Mutations in a minibinder designed against a ribonuclease P protein

The starting design is a 63-residue minibinder with two helices and a tail, set against the ribonuclease P protein component from Bacteroidota. Structures and outcomes alike are predictions from modelled interfaces, not measurements.

Target: MRTTFKAYERLKREQHIDTLFRTGKAFSFSPVRFLYIVVPRADAADAPVMAGFSVPKKKFRKSVHRHRITRLLREAWRLHKHRIYTTLPPDKQIHLFIIYNSTEMPDYKTIEDAVVKGIDFLGMRDKE

Starting design: DDEDKMFDIMFDLLEKLQEELEEAAKNGDEKGEKEIEEKLKKLQKFFYEFMKEYMDFDDFEFA

The predicted pose of the binder on its target:
């Protein structure tokens, strides 16, 4: 059963996506590409990083494959996100878009290595 | 496929221009910095329009 989004939450989500693609900073650790912005953290209770995941439909037409890749990305993020949480200044928040960019079905190790590299890269750039 | 190649080319160019912008700013090259910012602005506008067709934003999920 899919989660129902309220109109206000959908509009706010679309606004964040628009800003990310128009002004976001880009980097990559094959086969994963990352797009991010650093914004002020409006509420201390907000998560330090808001991460989104995507697998282009053009690379994987079958939704079962895209969902499997999304689960691998989300799991790698879940297991390793603490690394950036401890280095990000408390007044900052990152909006992060994680894109799987290959036509080959990945194994978890490949995804995990790329995601960890991306997290560590963000930690270094945020301190500077 | 041609769209996949376009995405890769644009993404790689975004990364390259952002690196060049950082280098120009570090070197105090104000003219170069402004020129690169102009190129970035144009590329990001095109990239945004391309991504609206290349990806389905409704599949995007924040965690």

Helix 1 crosses the target's strands, placing acidic side chains around target Arg33. Helix 2 covers target Phe21, and the tail pairs with the strand containing target Ala51 and Phe53. Each variant is compared with the parent sequence, the best design up to that point.

Due to E22I+F60H, the predicted interaction is undermined. Helix 1 loses its salt bridge from Glu22 to target Arg125. In the tail, His60 finds no stable partner where Phe60 lay against target Ile17, Gly52 and Phe97. The binder also shifts, so neither mutation can be singled out.

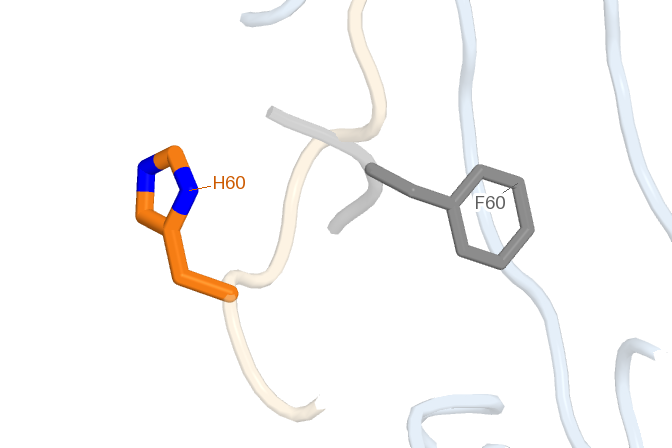
F60H, with the old binder laid onto the new pose and the old side chain gray, the new orange and no target residue (otherwise blue) near enough to draw. The close-ups each come from a single predicted structure, whose polar contacts are dashed; only those that persist from model to model count as bonds in the text.

F57G is predicted to make the design a tighter binder, and the variant becomes the parent sequence. Phe57 rested on target Ile17 and Phe21, whereas glycine makes no lasting contact. The contacts do not explain the gain, though a more flexible tail may settle more easily.

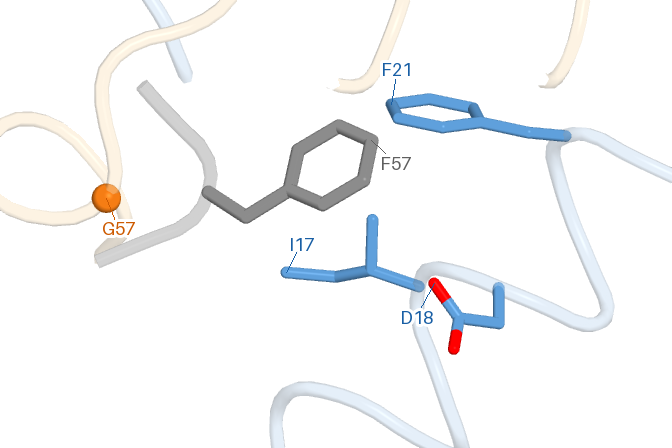
F57G with target Ile17, Asp18 and Phe21.

With Q18W+M51I, predicted binding persists about unchanged, and the parent sequence stays. On helix 1, Trp18 keeps the hydrogen bond to the backbone of target Gly24, loses that to Ala26 and leans on Gly24 and Lys25. On helix 2, Ile51 covers target Phe21 as methionine did.

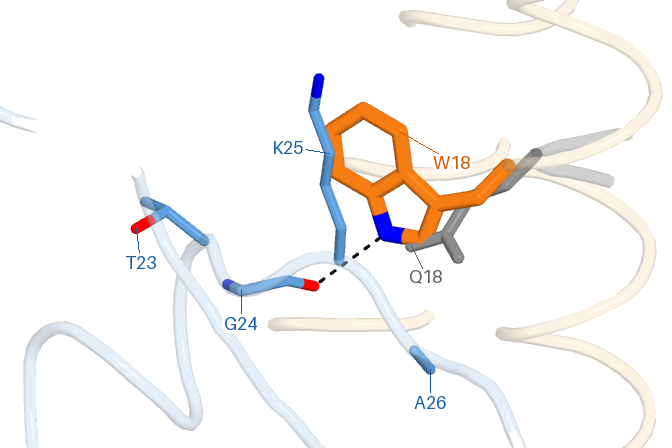
Q18W with target Gly24, Lys25 and Ala26.

Predicted affinity after Y54F is reduced. Both rings sit against target Pro56 and Lys58 from helix 2, so the contacts leave the loss unexplained. The hydroxyl may suit this partly charged surface.

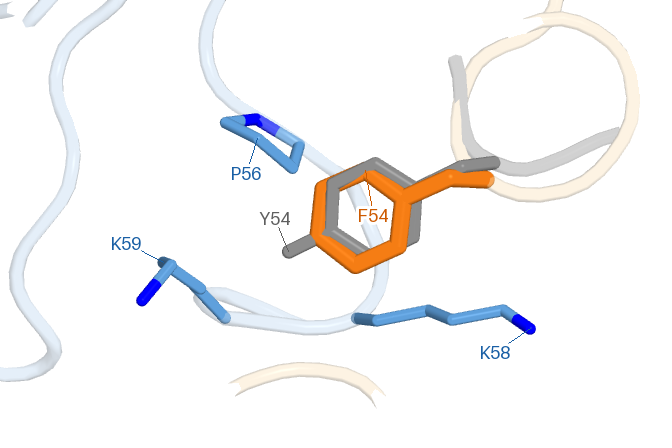
Y54F with target Pro56, Lys58 and Lys59.

It would seem that M55F+F60H leaves predicted affinity higher, and both mutations are carried forward. Met55 on helix 2 touched target Pro56 and Ile99, and the broader Phe55 also reaches Ser54, Val55 and Phe97. His60 trades target Ile17 for a hydrogen bond to Ser54, while binder Lys52 gains a salt bridge to target Asp18. Since His60 had no partner alongside E22I, its fit probably depends on its surroundings.

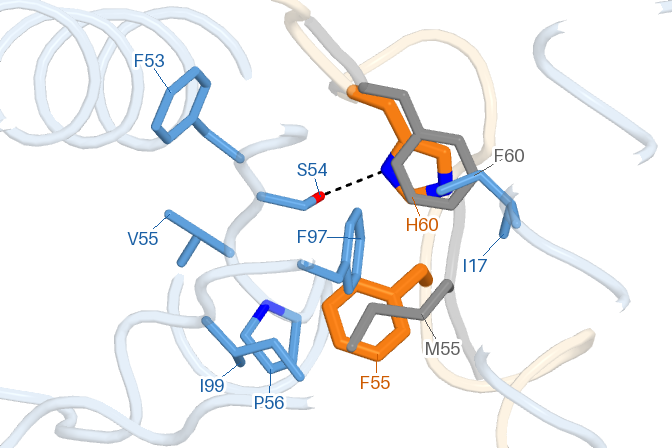
M55F+F60H with target Ser54, Pro56, Phe97 and Ile99.

Following Y48S, the modelled interaction is essentially undisturbed, and the parent sequence is kept. Serine gives up tyrosine's hydrogen bond and packing with target Asp18 but still touches Phe21 and Arg22. This helix 2 site apparently does not need a ring.

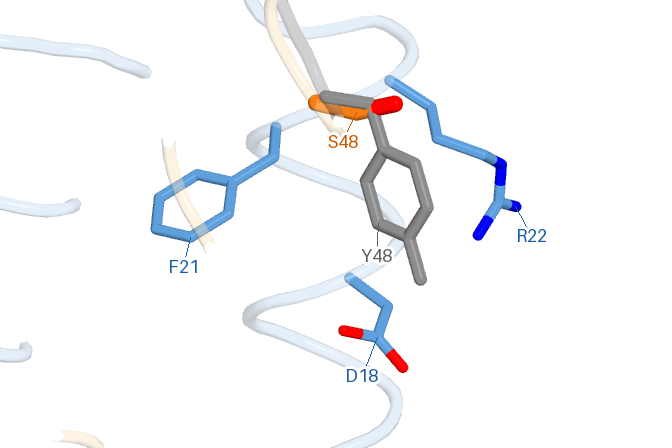
Y48S with target Asp18, Phe21 and Arg22.

E22K+D56G is expected to make the binder neither tighter nor looser, and is not adopted. Lys22 puts a positive charge beside target Arg125 in place of a salt bridge, and Gly56 removes a tail side chain that only grazed the target. Either the bridge matters little, or new tail hydrogen bonds to target Lys57 compensate.

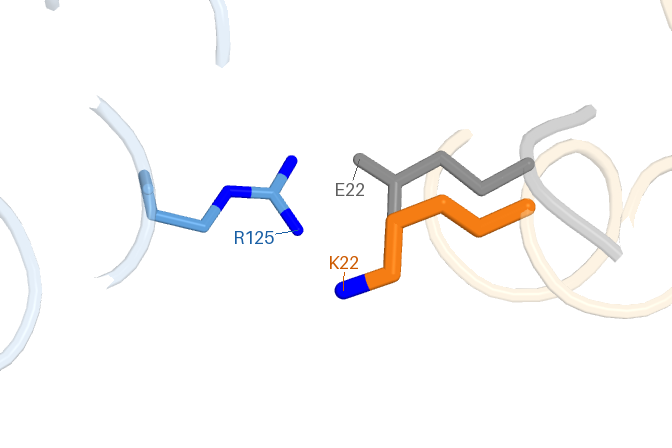
E22K with target Arg125.

With E3R+D4I, predicted binding deteriorates. At the start of helix 1, Arg3 replaces a salt bridge to target Lys58 with a like charge. Ile4 adds target Pro56 and Asn101 to its existing Lys59 contact, and the binder shifts. Repulsion from this lysine-rich loop is a plausible cause, though the mutations are not separated.

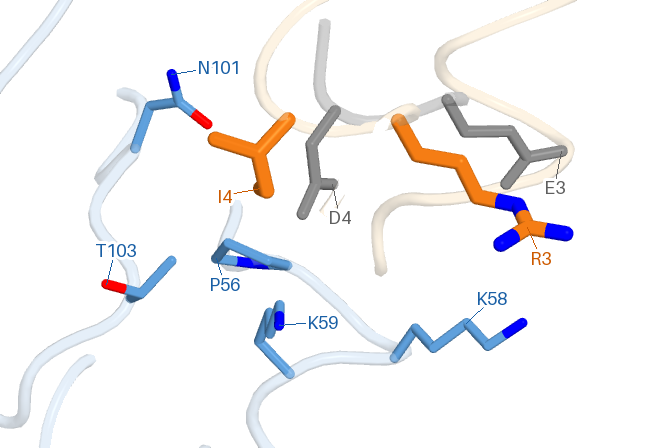
E3R+D4I with target Pro56, Lys58, Lys59 and Asn101.

Predicted affinity after D8F is greatly reduced. Asp8 on helix 1 formed a salt bridge with target Arg33 and a hydrogen bond with Asn101, whereas phenylalanine merely rests on Asn101. The ring probably leaves these polar groups short of a partner.

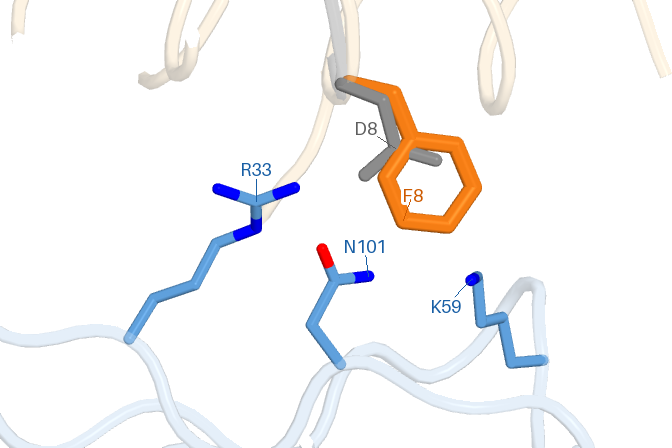
D8F with target Arg33, Lys59 and Asn101.

L14M+H60L appears to leave predicted affinity lower. Met14 on helix 1 meets target Ala26 just as leucine did. Leu60 lies against target Ile17 and Phe97 but cannot hydrogen-bond to Ser54, and binder Lys52 loses its bridge to target Asp18. These polar losses may outweigh the nonpolar contact.

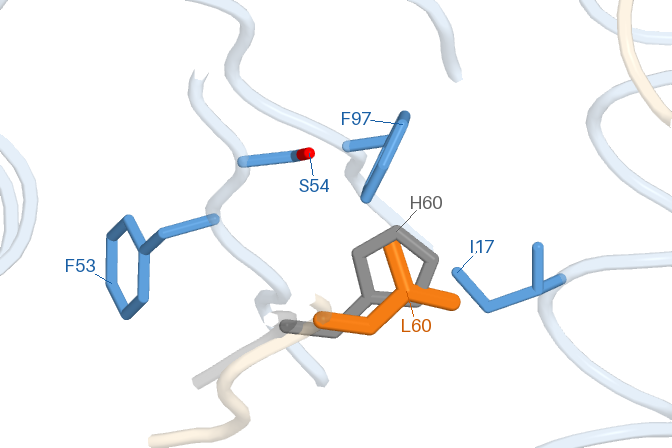
H60L with target Ile17, Ser54 and Phe97.

Due to D12E+F62Y, the predicted interaction is weakened. Glu12 preserves the helix 1 salt bridge to target Arg33. In the tail, Tyr62 keeps target Ile17 but leaves Arg13 and Gly52 for Arg10 and Leu11, and its backbone bonds to Arg74. The relocated ring is the more visible change, but its effect is not isolated.

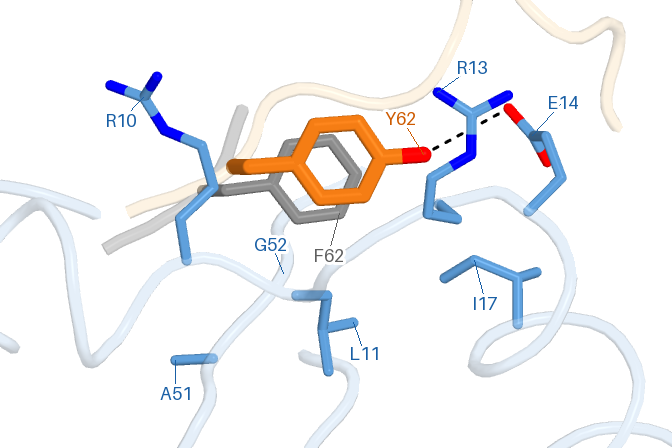
F62Y with target Arg10, Leu11, Arg13, Ile17 and Gly52.

F7K+F11E is predicted to make the design a far looser binder, with no reliable placement on the target. In the parent sequence, these helix 1 rings together cover target Ala26, Arg33, Leu35, Ile99 and Asn101. Charged replacements presumably cannot bury this largely nonpolar patch.

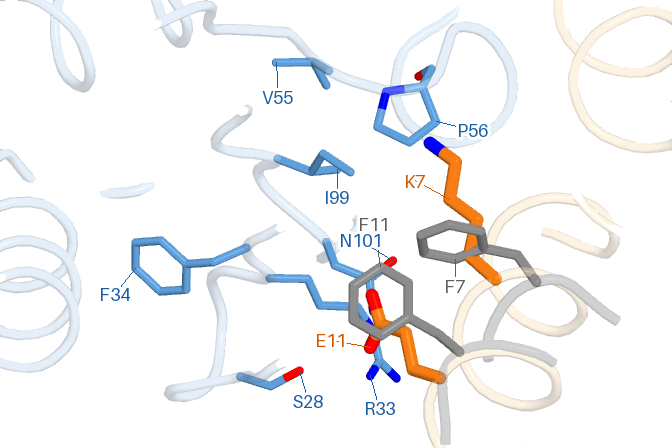
F7K+F11E laid onto the earlier design's pose, with target Arg33, Ile99 and Asn101.

With D4N+D8N, predicted binding improves, and the variant becomes the parent sequence. Asn4 exchanges contact with target Lys59 for a hydrogen bond to the Lys58 backbone. Asn8 gives up the salt bridge but hydrogen-bonds to both target Arg33 and Asn101. Taken with D8F, this suggests that position 8 needs hydrogen bonding more than charge.

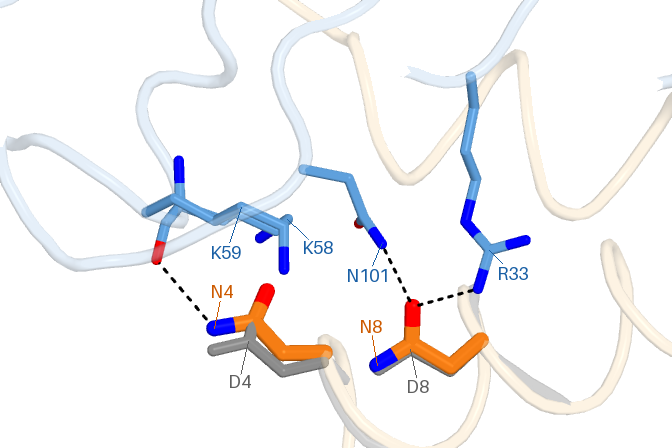
D4N+D8N with target Arg33, Lys58, Lys59 and Asn101.

Predicted affinity after N8Y+F55I is sharply reduced. Tyr8 touches target Asn101 but loses the hydrogen bonds to it and Arg33, echoing D8F. Ile55 keeps target Phe21 and gains Phe97 but releases Pro56 and Ile99. Both mutations may contribute.

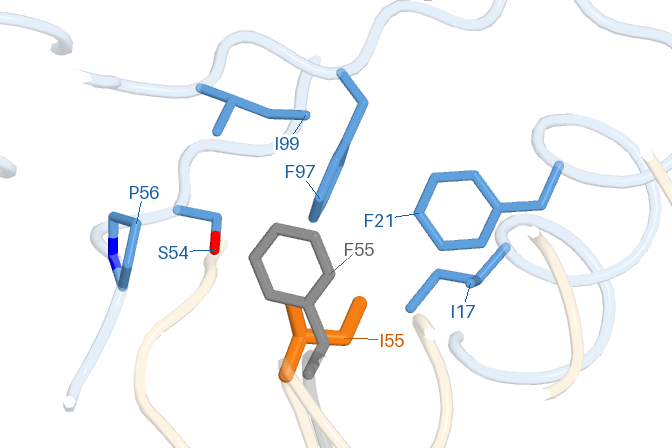
F55I with target Phe21, Pro56, Phe97 and Ile99.

It would seem that Y54A+H60D leaves predicted affinity much lower. Ala54 makes a backbone hydrogen bond to target Lys57 but has no ring to cover Pro56 and Lys58. Asp60 abandons target Ile17, Ser54 and Phe97 and only brushes Arg10. The binder shifts, perhaps because both anchoring rings are gone.

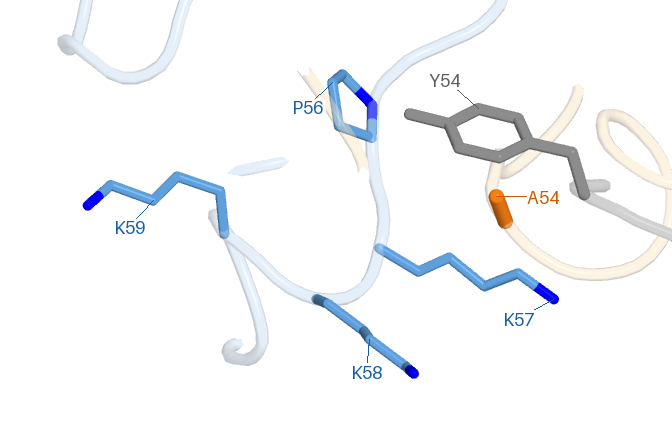
Y54A with target Pro56, Lys57 and Lys58.

Due to E61R, the modelled interaction is undermined. Glu61 in the tail paired with the backbone of target Phe53, touched Thr70 and formed a salt bridge with Arg74. Arginine holds none of these and the binder moves, consistent with repulsion from Arg74.

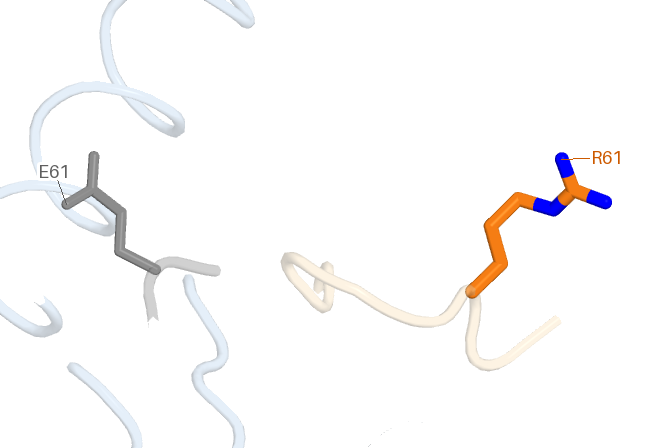
E61R, with the old binder laid onto the new pose and no target residue near enough to draw.

Q44H+A63L is predicted to make the design a looser binder. On helix 2, His44 keeps the hydrogen bond to the backbone of target Gly24 but loses that to Arg22, and binder Gln18 lets go of Gly24. The terminal Leu63 retains target Ala51 and Phe53 and adds Arg74 and Trp77. The extra packing may not repay the lost bonds.

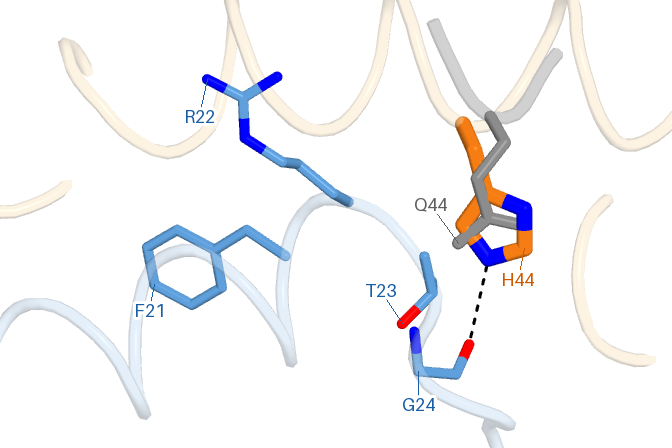
Q44H with target Arg22, Thr23 and Gly24.

The best design carries D4N+D8N+M55F+F57G+F60H. It is predicted to bind far better than the start, with a confidently modelled interface.

Final design: DDENKMFNIMFDLLEKLQEELEEAAKNGDEKGEKEIEEKLKKLQKFFYEFMKEYFDGDDHEFA

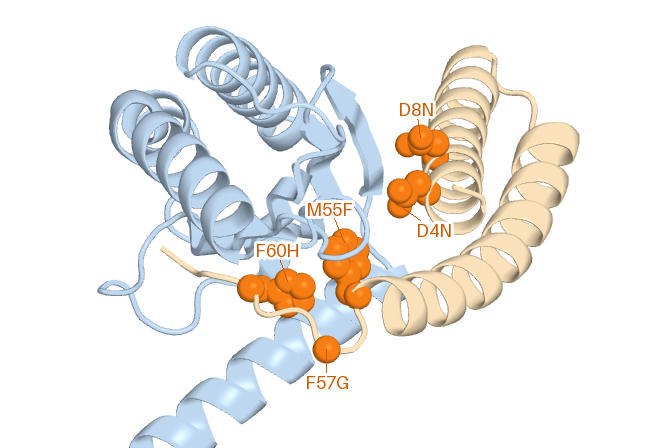
The final complex, with the target pale blue, the binder pale orange and side chains that differ from the start as orange spheres.

Against this target, the predictions favor nonpolar rings at binder positions 7 and 11, over the strands around target Leu35 and Ile99. Position 8 needs a small hydrogen-bonding side chain for target Arg33 and Asn101. Tyrosine at 54 suits target Pro56 and Lys58, glycine is preferred to phenylalanine at 57, and glutamate at 61 complements target Arg74. Evidence from paired mutations also supports Asn4, Phe55 and a His60 that reaches target Ser54, and more tentatively the retention of Glu3, Gln44 and Phe62.

Binder positions 18, 22, 48, 51 and 56 appear more tolerant. The predictions disfavor rings at 8, charges at 7 and 11 together, and positive side chains facing target Lys58 or Arg74. Added contact alone is no guarantee of better predicted binding, especially where it comes with lost hydrogen bonds.